# Tuning an antibody against an RNA polymerase alpha domain protein

The target is the RNA polymerase alpha subunit C-terminal domain-containing protein from Macrococcus.

Target sequence: MKLEHVSNTLLKQVNKMELPKISKPALRALGSINVKTLEDVTKYSEAELLALHGFGPKAIRILKEVMEEQGLKFKEE

Starting antibody Fv: VH: QVQLQQPGAELVKPGASVKLSCKASGYTSTDKRIHWVKQRPGHGLEWIGEIDIDSGITNYNEKIQKKATLTADKSSSTAFMQLSSLTSEDSAVYYCARIEYYTGDAVWGAGTTVTVSS VL: DILLTQSPAILSVSPGERVSFSCRASQSIDKELHWYQQRTNGSPRLLIKYATQSVSGIPSRFSGSGSGTDFTLSINSVESEDIANYYCQQLDGFPLTFGSGTKLEIK

Backbone model:
Amino acid sequence: MKLEHVSNTLLKQVNKMELPKISKPALRALGSINVKTLEDVTKYSEAELLALHGFGPKAIRILKEVMEEQGLKFKEE
Amino acid sequence: QVQLQQPGAELVKPGASVKLSCKASGYTSTDKRIHWVKQRPGHGLEWIGEIDIDSGITNYNEKIQKKATLTADKSSSTAFMQLSSLTSEDSAVYYCARIEYYTGDAVWGAGTTVTVSS
Amino acid sequence: DILLTQSPAILSVSPGERVSFSCRASQSIDKELHWYQQRTNGSPRLLIKYATQSVSGIPSRFSGSGSGTDFTLSINSVESEDIANYYCQQLDGFPLTFGSGTKLEIK
């Protein structure tokens, strides 16, 4: 069993997975597609998120910055 | 060093349609969105919408009458805007632009002047 | 929609004078604001990004200040080539919006 490797990976994800402070409309937009963590964000491209009603350019800029800090990427187009 | 190439002018009749092109060249590795902006004589700038060239996903200005349909050809790095059912109020300069949301950098095409005339 | 109000519509100054352009947002947009120059028959040219940040290739006489709802573009010594219209643009939310512009004239 690879318990230590799995535990370290899960710990990193838990510790780094909180959504940043963004507007309430942007949070509702992410909630509408069941995105609650930074890991969930990786399931979507920038273009898909920007097309959500309520999700705007400031929100994607904040999200991109935090994703890069955590070594995470949006889904590729 | 990104360049956006637009045809200079289009003369069209009322009721017709026109398809405007915007060809991107140069280094574009991180931002694939093309914005479209209308400027009528004596008026300011009005954002029409944006399209991601790779996915074809669009985002339109919902506050204006939908006159435009945005499309893209990924293989030629070209965005298109079709304007339909033209009237004199559609006579304007139409710009395409890259407006990058994290760097803040922006590059604009030279614009296409659309003249709707009988 | 986020409304951007630019005032005045026309600024008339002498060469070498300092000039300031005002842009006011209808709600707080933090620093999510760009300034553009548009010369007659030209396309918009980015001058200042994110309210205060310099842009490569833009003369240092151009500067920006402000955050929230009140923003200022300044030229510390106006030159004849600065004759143009100046627009602010917000990038806080969709739809993207522009101010109505301020025309700079040289006396």

All structures and outcomes described here are a model's predictions, plausible but never measured.

## Charged contacts on both chains

Step 1 makes two swaps, heavy R33F and light E32Y (numbering is sequential along each chain). Heavy R33 forms a salt bridge with the target's E46 and rests against its L50. Light E32 lies along the target's K58 and pairs with its R61.

The result is a large predicted loss, so the starting design remains the incumbent, the best so far. The model cannot settle on a placement for the variant. Trading two salt bridges for bulky, uncharged rings is a likely cause, though the blame cannot be divided between the swaps.

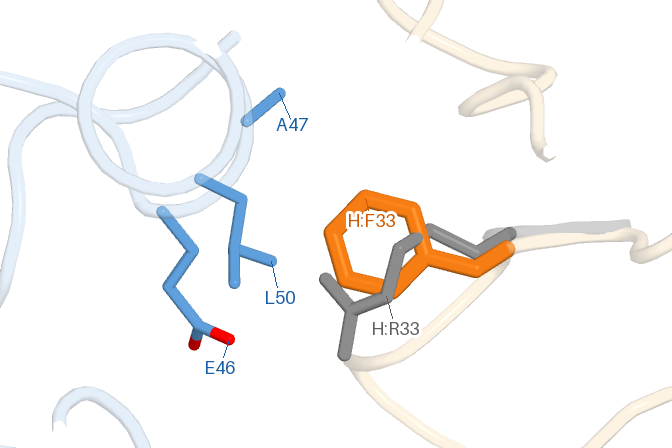
Heavy R33F, laid onto the earlier design's pose, with the old side chain in gray, the new one in orange and the target's E46, A47 and L50 in blue. Dashes in these pictures mark polar contacts in a single prediction; the text follows the consensus of the predictions, so the two can differ.

Step 2 tries heavy D54N and heavy T58P, both in CDR-H2. Heavy D54 sits against the target's E77, while heavy T58 only grazes the target's A51.

Computed binding goes up, and both swaps enter the incumbent. The new residues touch the same partners as the old, so the contacts do not explain the gain. Asparagine may help by removing a negative charge beside a glutamate, or proline by stiffening the backbone.

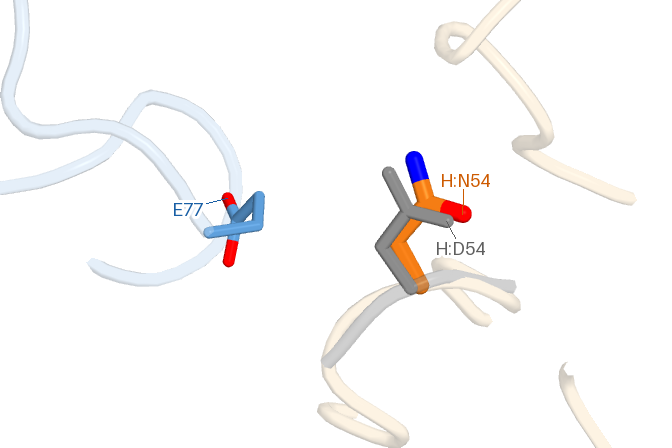
Heavy D54N beside the target's E77.

Step 3 changes CDR-L3 with light L91F and light D92R. Light L91 brushes the target's P57 and K58, and light D92 makes a salt bridge with that same lysine.

The calculation strongly disfavors the pair, and it is dropped. No reliable bound structure emerges. Arginine probably turns an attraction to the target's K58 into a repulsion, and the larger phenylalanine may add crowding.

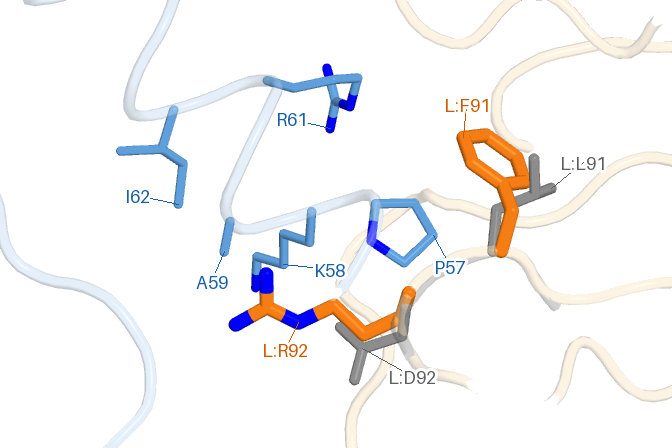
Light D92R and L91F, laid onto the earlier design's pose, with the target's P57, K58, A59, R61 and I62.

## In and around the contact loops

Step 4 is a single swap in CDR-H3, heavy E100D. The glutamate has no lasting contact with the target.

Predicted binding is essentially unchanged, and the incumbent stays. The aspartate makes no lasting contact either. Elsewhere, the salt bridge between heavy R33 and the target's E46 disappears, which suggests that this particular bridge contributes little.

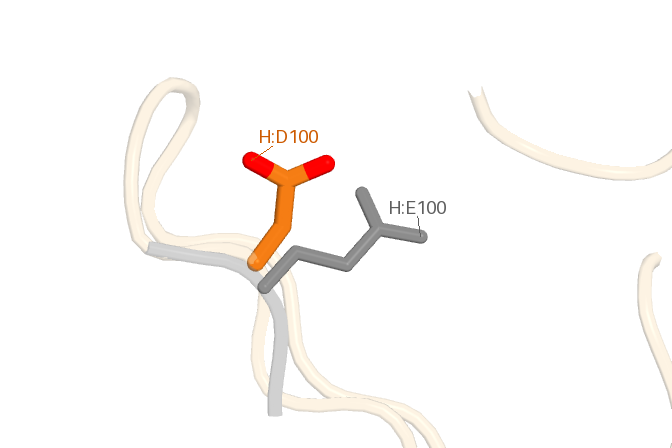
Heavy E100D, with no target residue near enough to draw.

Step 5 combines heavy D52W with light L96G. Heavy D52 lies against the target's A47 and E77, close to the latter's negative charge. Light L96 makes glancing contact with the target's P57.

Computed binding falls sharply, and neither swap is kept. The model finds no convincing way to seat this variant. Any relief from separating two acids seems to be outweighed, perhaps because tryptophan is too large for the site, or because glycine leaves a hole where the light and heavy loops meet.

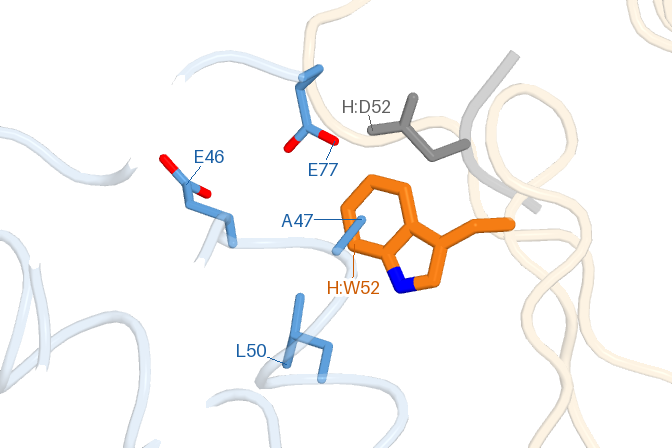
Heavy D52W with the target's E46, A47, L50 and E77.

Step 6 introduces light G93T in CDR-L3, where the glycine just reaches the target's P57.

The swap is predicted to improve binding and joins the incumbent. Threonine makes the same faint contact, so no new interaction accounts for the result. Its branched side chain allows fewer backbone shapes than glycine does, which may steady the loop between two contact residues, light D92 and F94.

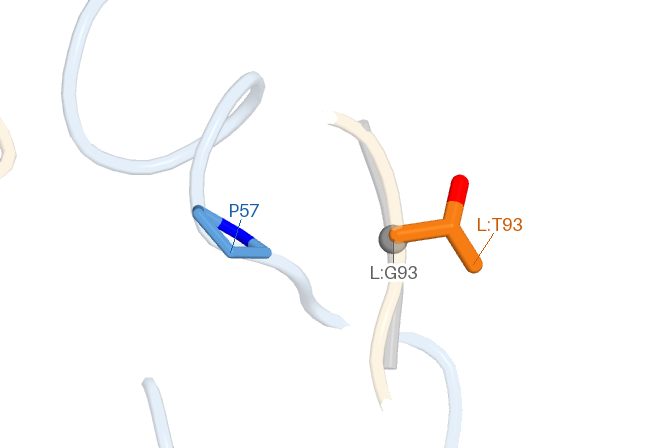
Light G93T next to the target's P57.

## The surface around the target's L50 and P57

Step 7 pairs heavy N59L with heavy Y101L. Heavy N59 hydrogen-bonds to the backbone of the target's L50, and the ring of heavy Y101 spreads over the target's L50, P57, I60 and R61.

Predicted binding is weaker, so the incumbent holds. Heavy L59 only skims the target's L50 and A51, while heavy L101 still covers the target's L50, P57 and I60. Heavy L101 and light L91 each gain a backbone hydrogen bond to the target's R61, and the like-charged light K31 is no longer close to that arginine. Heavy D52 loses its contact with the target's E77. The missing hydrogen bond at heavy 59 or the missing ring at heavy 101 could outweigh the new interactions.

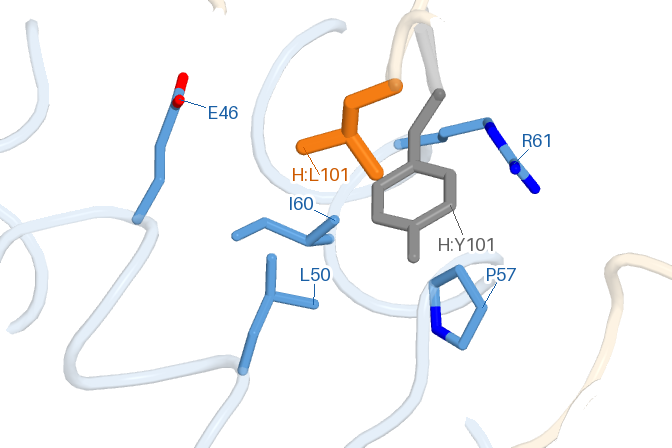
Heavy Y101L among the target's E46, L50, P57, I60 and R61.

Step 8 shortens two side chains through heavy R33V and heavy N59S. In the incumbent, heavy R33 leans on the target's L50, and heavy N59 bonds to that leucine's backbone.

This is a predicted loss, and the swaps are set aside. The antibody binds in a different orientation in the model, with heavy V33 against the target's H53 and heavy S59 hydrogen-bonded to its R28. Removing two contacts with the target's L50 at once may loosen the original alignment.

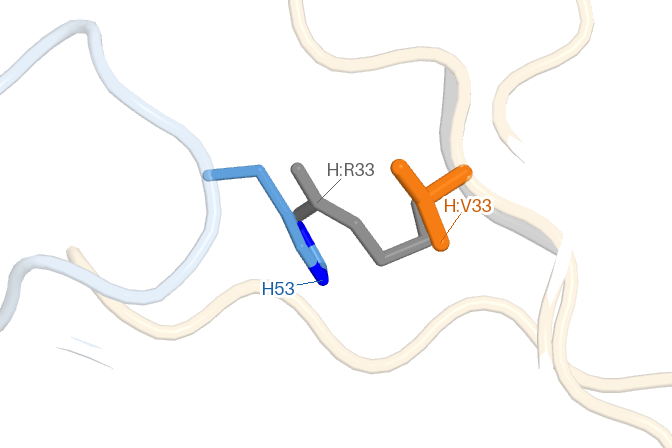
Heavy R33V and the target's H53, with the old binder laid onto the new pose.

## CDR-H3 and its neighbors

Step 9 brings in heavy I57N and heavy Y102R. Heavy I57 covers the target's A47 and E48. Heavy Y102 lies along the target's K64 and hydrogen-bonds to its E68.

Predicted binding is far weaker, leaving the incumbent in place. With no trustworthy structure for the variant, the reason is a guess. Asparagine gives up a nonpolar contact surface, and arginine puts a positive charge near the target's K64 and R61.

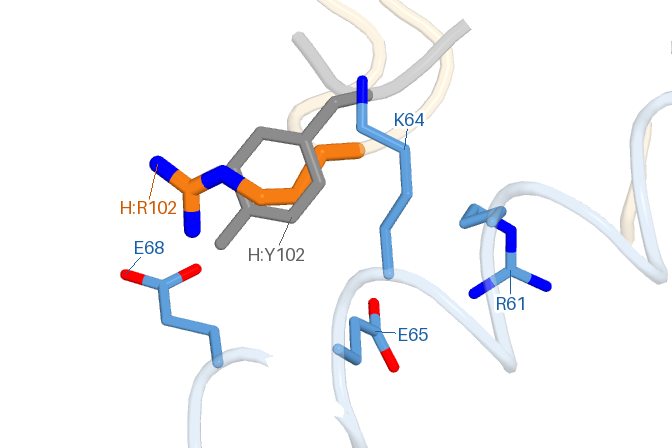
Heavy Y102R with the target's R61, K64, E65 and E68.

Step 10 replaces two tyrosines through heavy Y101W and light Y50G. The heavy tyrosine touches the target's L50, P57, I60 and R61, and the light one rests against that same arginine.

Together they are predicted to impair binding severely, and both are discarded. The variant's position on the target is uncertain. Tryptophan may not fit a surface that suits tyrosine, while glycine removes a whole ring from beside the target's R61.

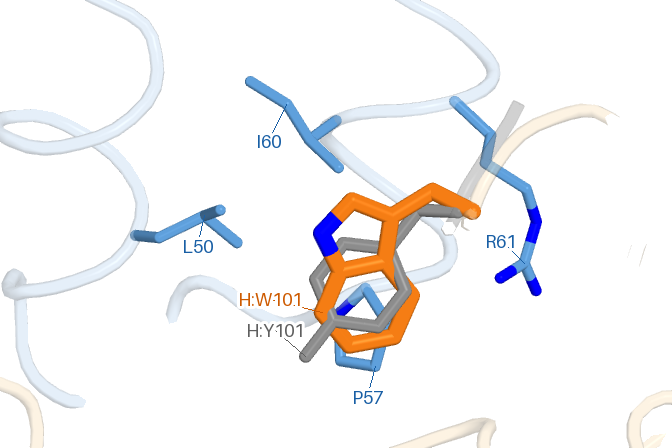
Heavy Y101W with the target's L50, P57, I60 and R61.

Step 11 repeats heavy E100D, now on an incumbent that carries light G93T. The glutamate still has no stable partner on the target.

This time computed binding goes down, and the glutamate stays. The aspartate finds no partner either, but heavy D52 loses touch with the target's E77, and light K31 is no longer near the target's R61. These changes do not readily explain the loss. A shorter side chain may subtly shift CDR-H3, at a cost that depends on the rest of the design.

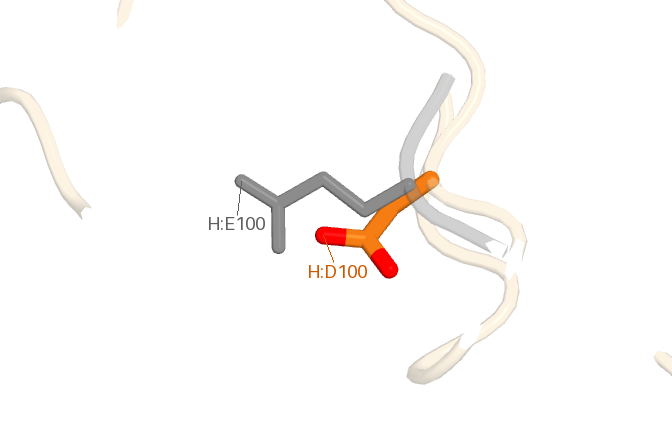
Heavy E100D, with no target residue within drawing range.

## The helix bearing the target's K58, R61 and K64

Step 12 makes heavy D31S and light E32D. Heavy D31 has no persistent target contact. Light E32 touches the target's K58 but forms a salt bridge only with its R61.

The calculation favors this variant, which becomes the incumbent. Light D32 now forms salt bridges with both basic residues, and light K31 no longer sits close to the target's R61. Heavy S31 remains without a regular partner. The shorter acid plausibly places its charge better between the lysine and the arginine, although an indirect contribution from heavy D31S cannot be excluded.

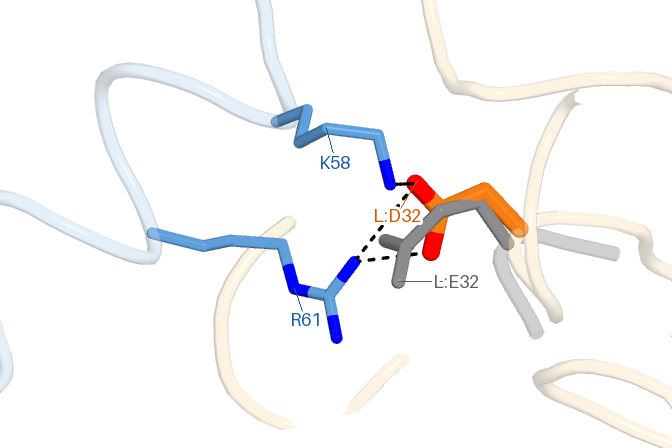
Light E32D with the target's K58 and R61.

Step 13 tests heavy R33F with heavy Y102F. By now heavy R33 has only faint contacts with the target's E46, A47, L50 and E77. Heavy Y102 hydrogen-bonds to the target's E46 and nestles against it and the target's I60, R61 and K64.

A large predicted loss follows, and the incumbent is unchanged. The antibody settles differently, with heavy F33 on the target's R61 and E65. Heavy F102 meets the target's P20, I62 and V66 and makes a backbone hydrogen bond to its E65. Either the new ring at heavy 33 or the lost hydroxyl at heavy 102 could destabilize the earlier arrangement.

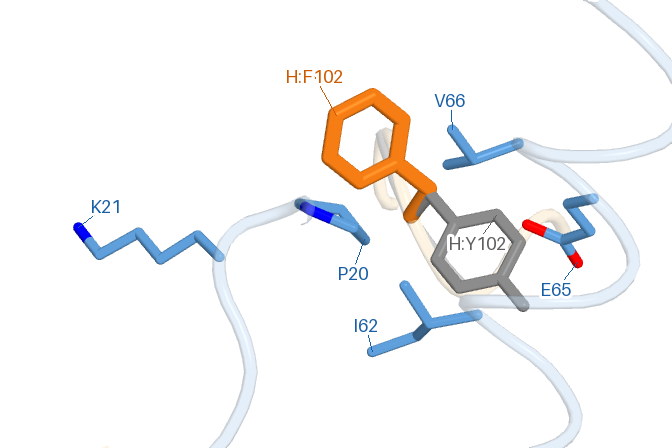
Heavy Y102F and the target's P20, K21, I62, E65 and V66, with the old binder laid onto the new pose.

Step 14 makes one swap, light D32Y, replacing the aspartate that bridges the target's K58 and R61.

Computed binding drops steeply, so the aspartate is retained. Tyrosine touches both residues but cannot pair with their charges, and light D30 and D92 also lose their salt bridges to the target's K58. The ring appears to disrupt the whole acidic cluster. Because this swap acts alone, it also suggests that light E32Y contributes to the loss in step 1.

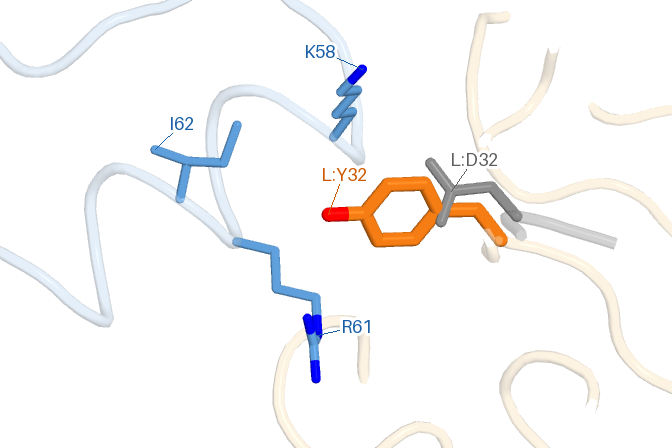
Light D32Y with the target's K58, R61 and I62.

Step 15 couples heavy R33F with light I29W. Heavy R33 lightly contacts the target's E46, A47, L50 and E77, and light I29 grazes the target's K58.

The variant is heavily disfavored by the calculation and is not carried forward. The orientation changes, putting heavy F33 against the target's R61, K64 and E65, while light W29 has no consistent target contact. Heavy R33 may matter more for alignment than its faint contacts imply, but tryptophan could also distort CDR-L1.

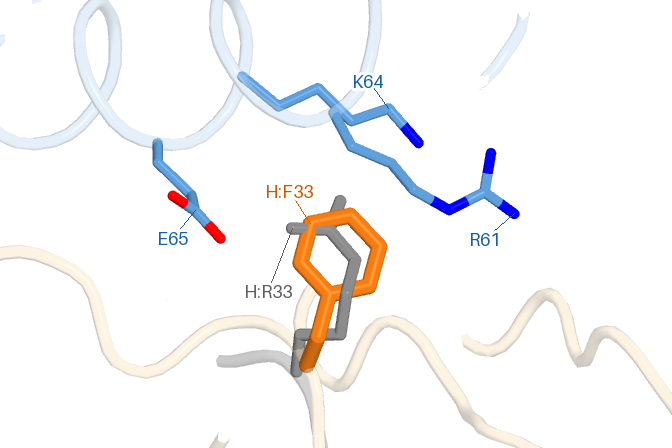
Heavy R33F and the target's R61, K64 and E65, with the old binder laid onto the new pose.

## The whole interface

The best design is the incumbent from step 12, carrying heavy D31S, D54N and T58P with light E32D and G93T. Its predicted binding is far stronger than that of the starting design, and the model is confident in its interface.

Final design: VH: QVQLQQPGAELVKPGASVKLSCKASGYTSTSKRIHWVKQRPGHGLEWIGEIDINSGIPNYNEKIQKKATLTADKSSSTAFMQLSSLTSEDSAVYYCARIEYYTGDAVWGAGTTVTVSS VL: DILLTQSPAILSVSPGERVSFSCRASQSIDKDLHWYQQRTNGSPRLLIKYATQSVSGIPSRFSGSGSGTDFTLSINSVESEDIANYYCQQLDTFPLTFGSGTKLEIK

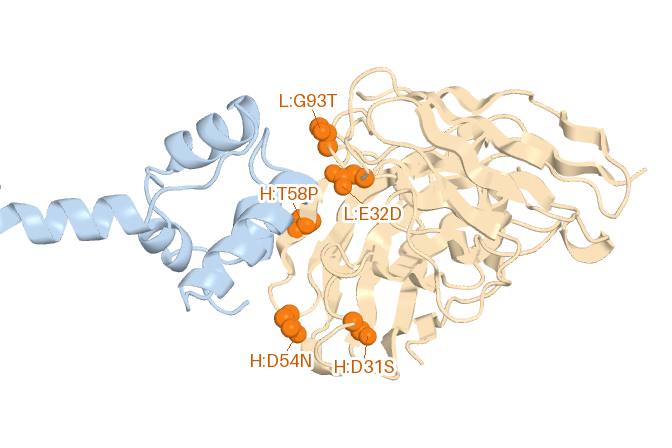
The final complex, with the target in pale blue, the binder in pale orange and the side chains that differ from the start as orange spheres.

The predictions most clearly favor an acidic cluster around the target's K58 and R61. Light D30, D32 and D92 all pair with the lysine, while light D32 also pairs with the arginine and light Y50 rests against it. The best design has a short acid at light 32, where tyrosine alone brings a large predicted loss.

Beside these charges, the calculation favors aromatic cover: heavy Y101 and light F94 over the target's L50 and P57, and heavy Y102 along the target's I60, R61 and K64 with a hydrogen bond to its E46. Heavy I57 adds nonpolar contact at the target's A47. Polar side chains complete the interface, with heavy N59 bonding to the backbone of the target's L50, heavy E62 bonding to its H53, and heavy D52 and S55 meeting its E77. At the margins, the model prefers threonine to glycine at light 93, and favors heavy N54 and P58 as a pair.

The predictions argue against bulk or positive charge in the acidic cluster, and against replacing the contact tyrosines or heavy R33, D52, I57 or N59. Most of that evidence comes from paired swaps, so it is less certain for any one position. Every variant that introduces a new aromatic side chain shows a large predicted loss, while the predicted gains come from modest changes that preserve the main contacts.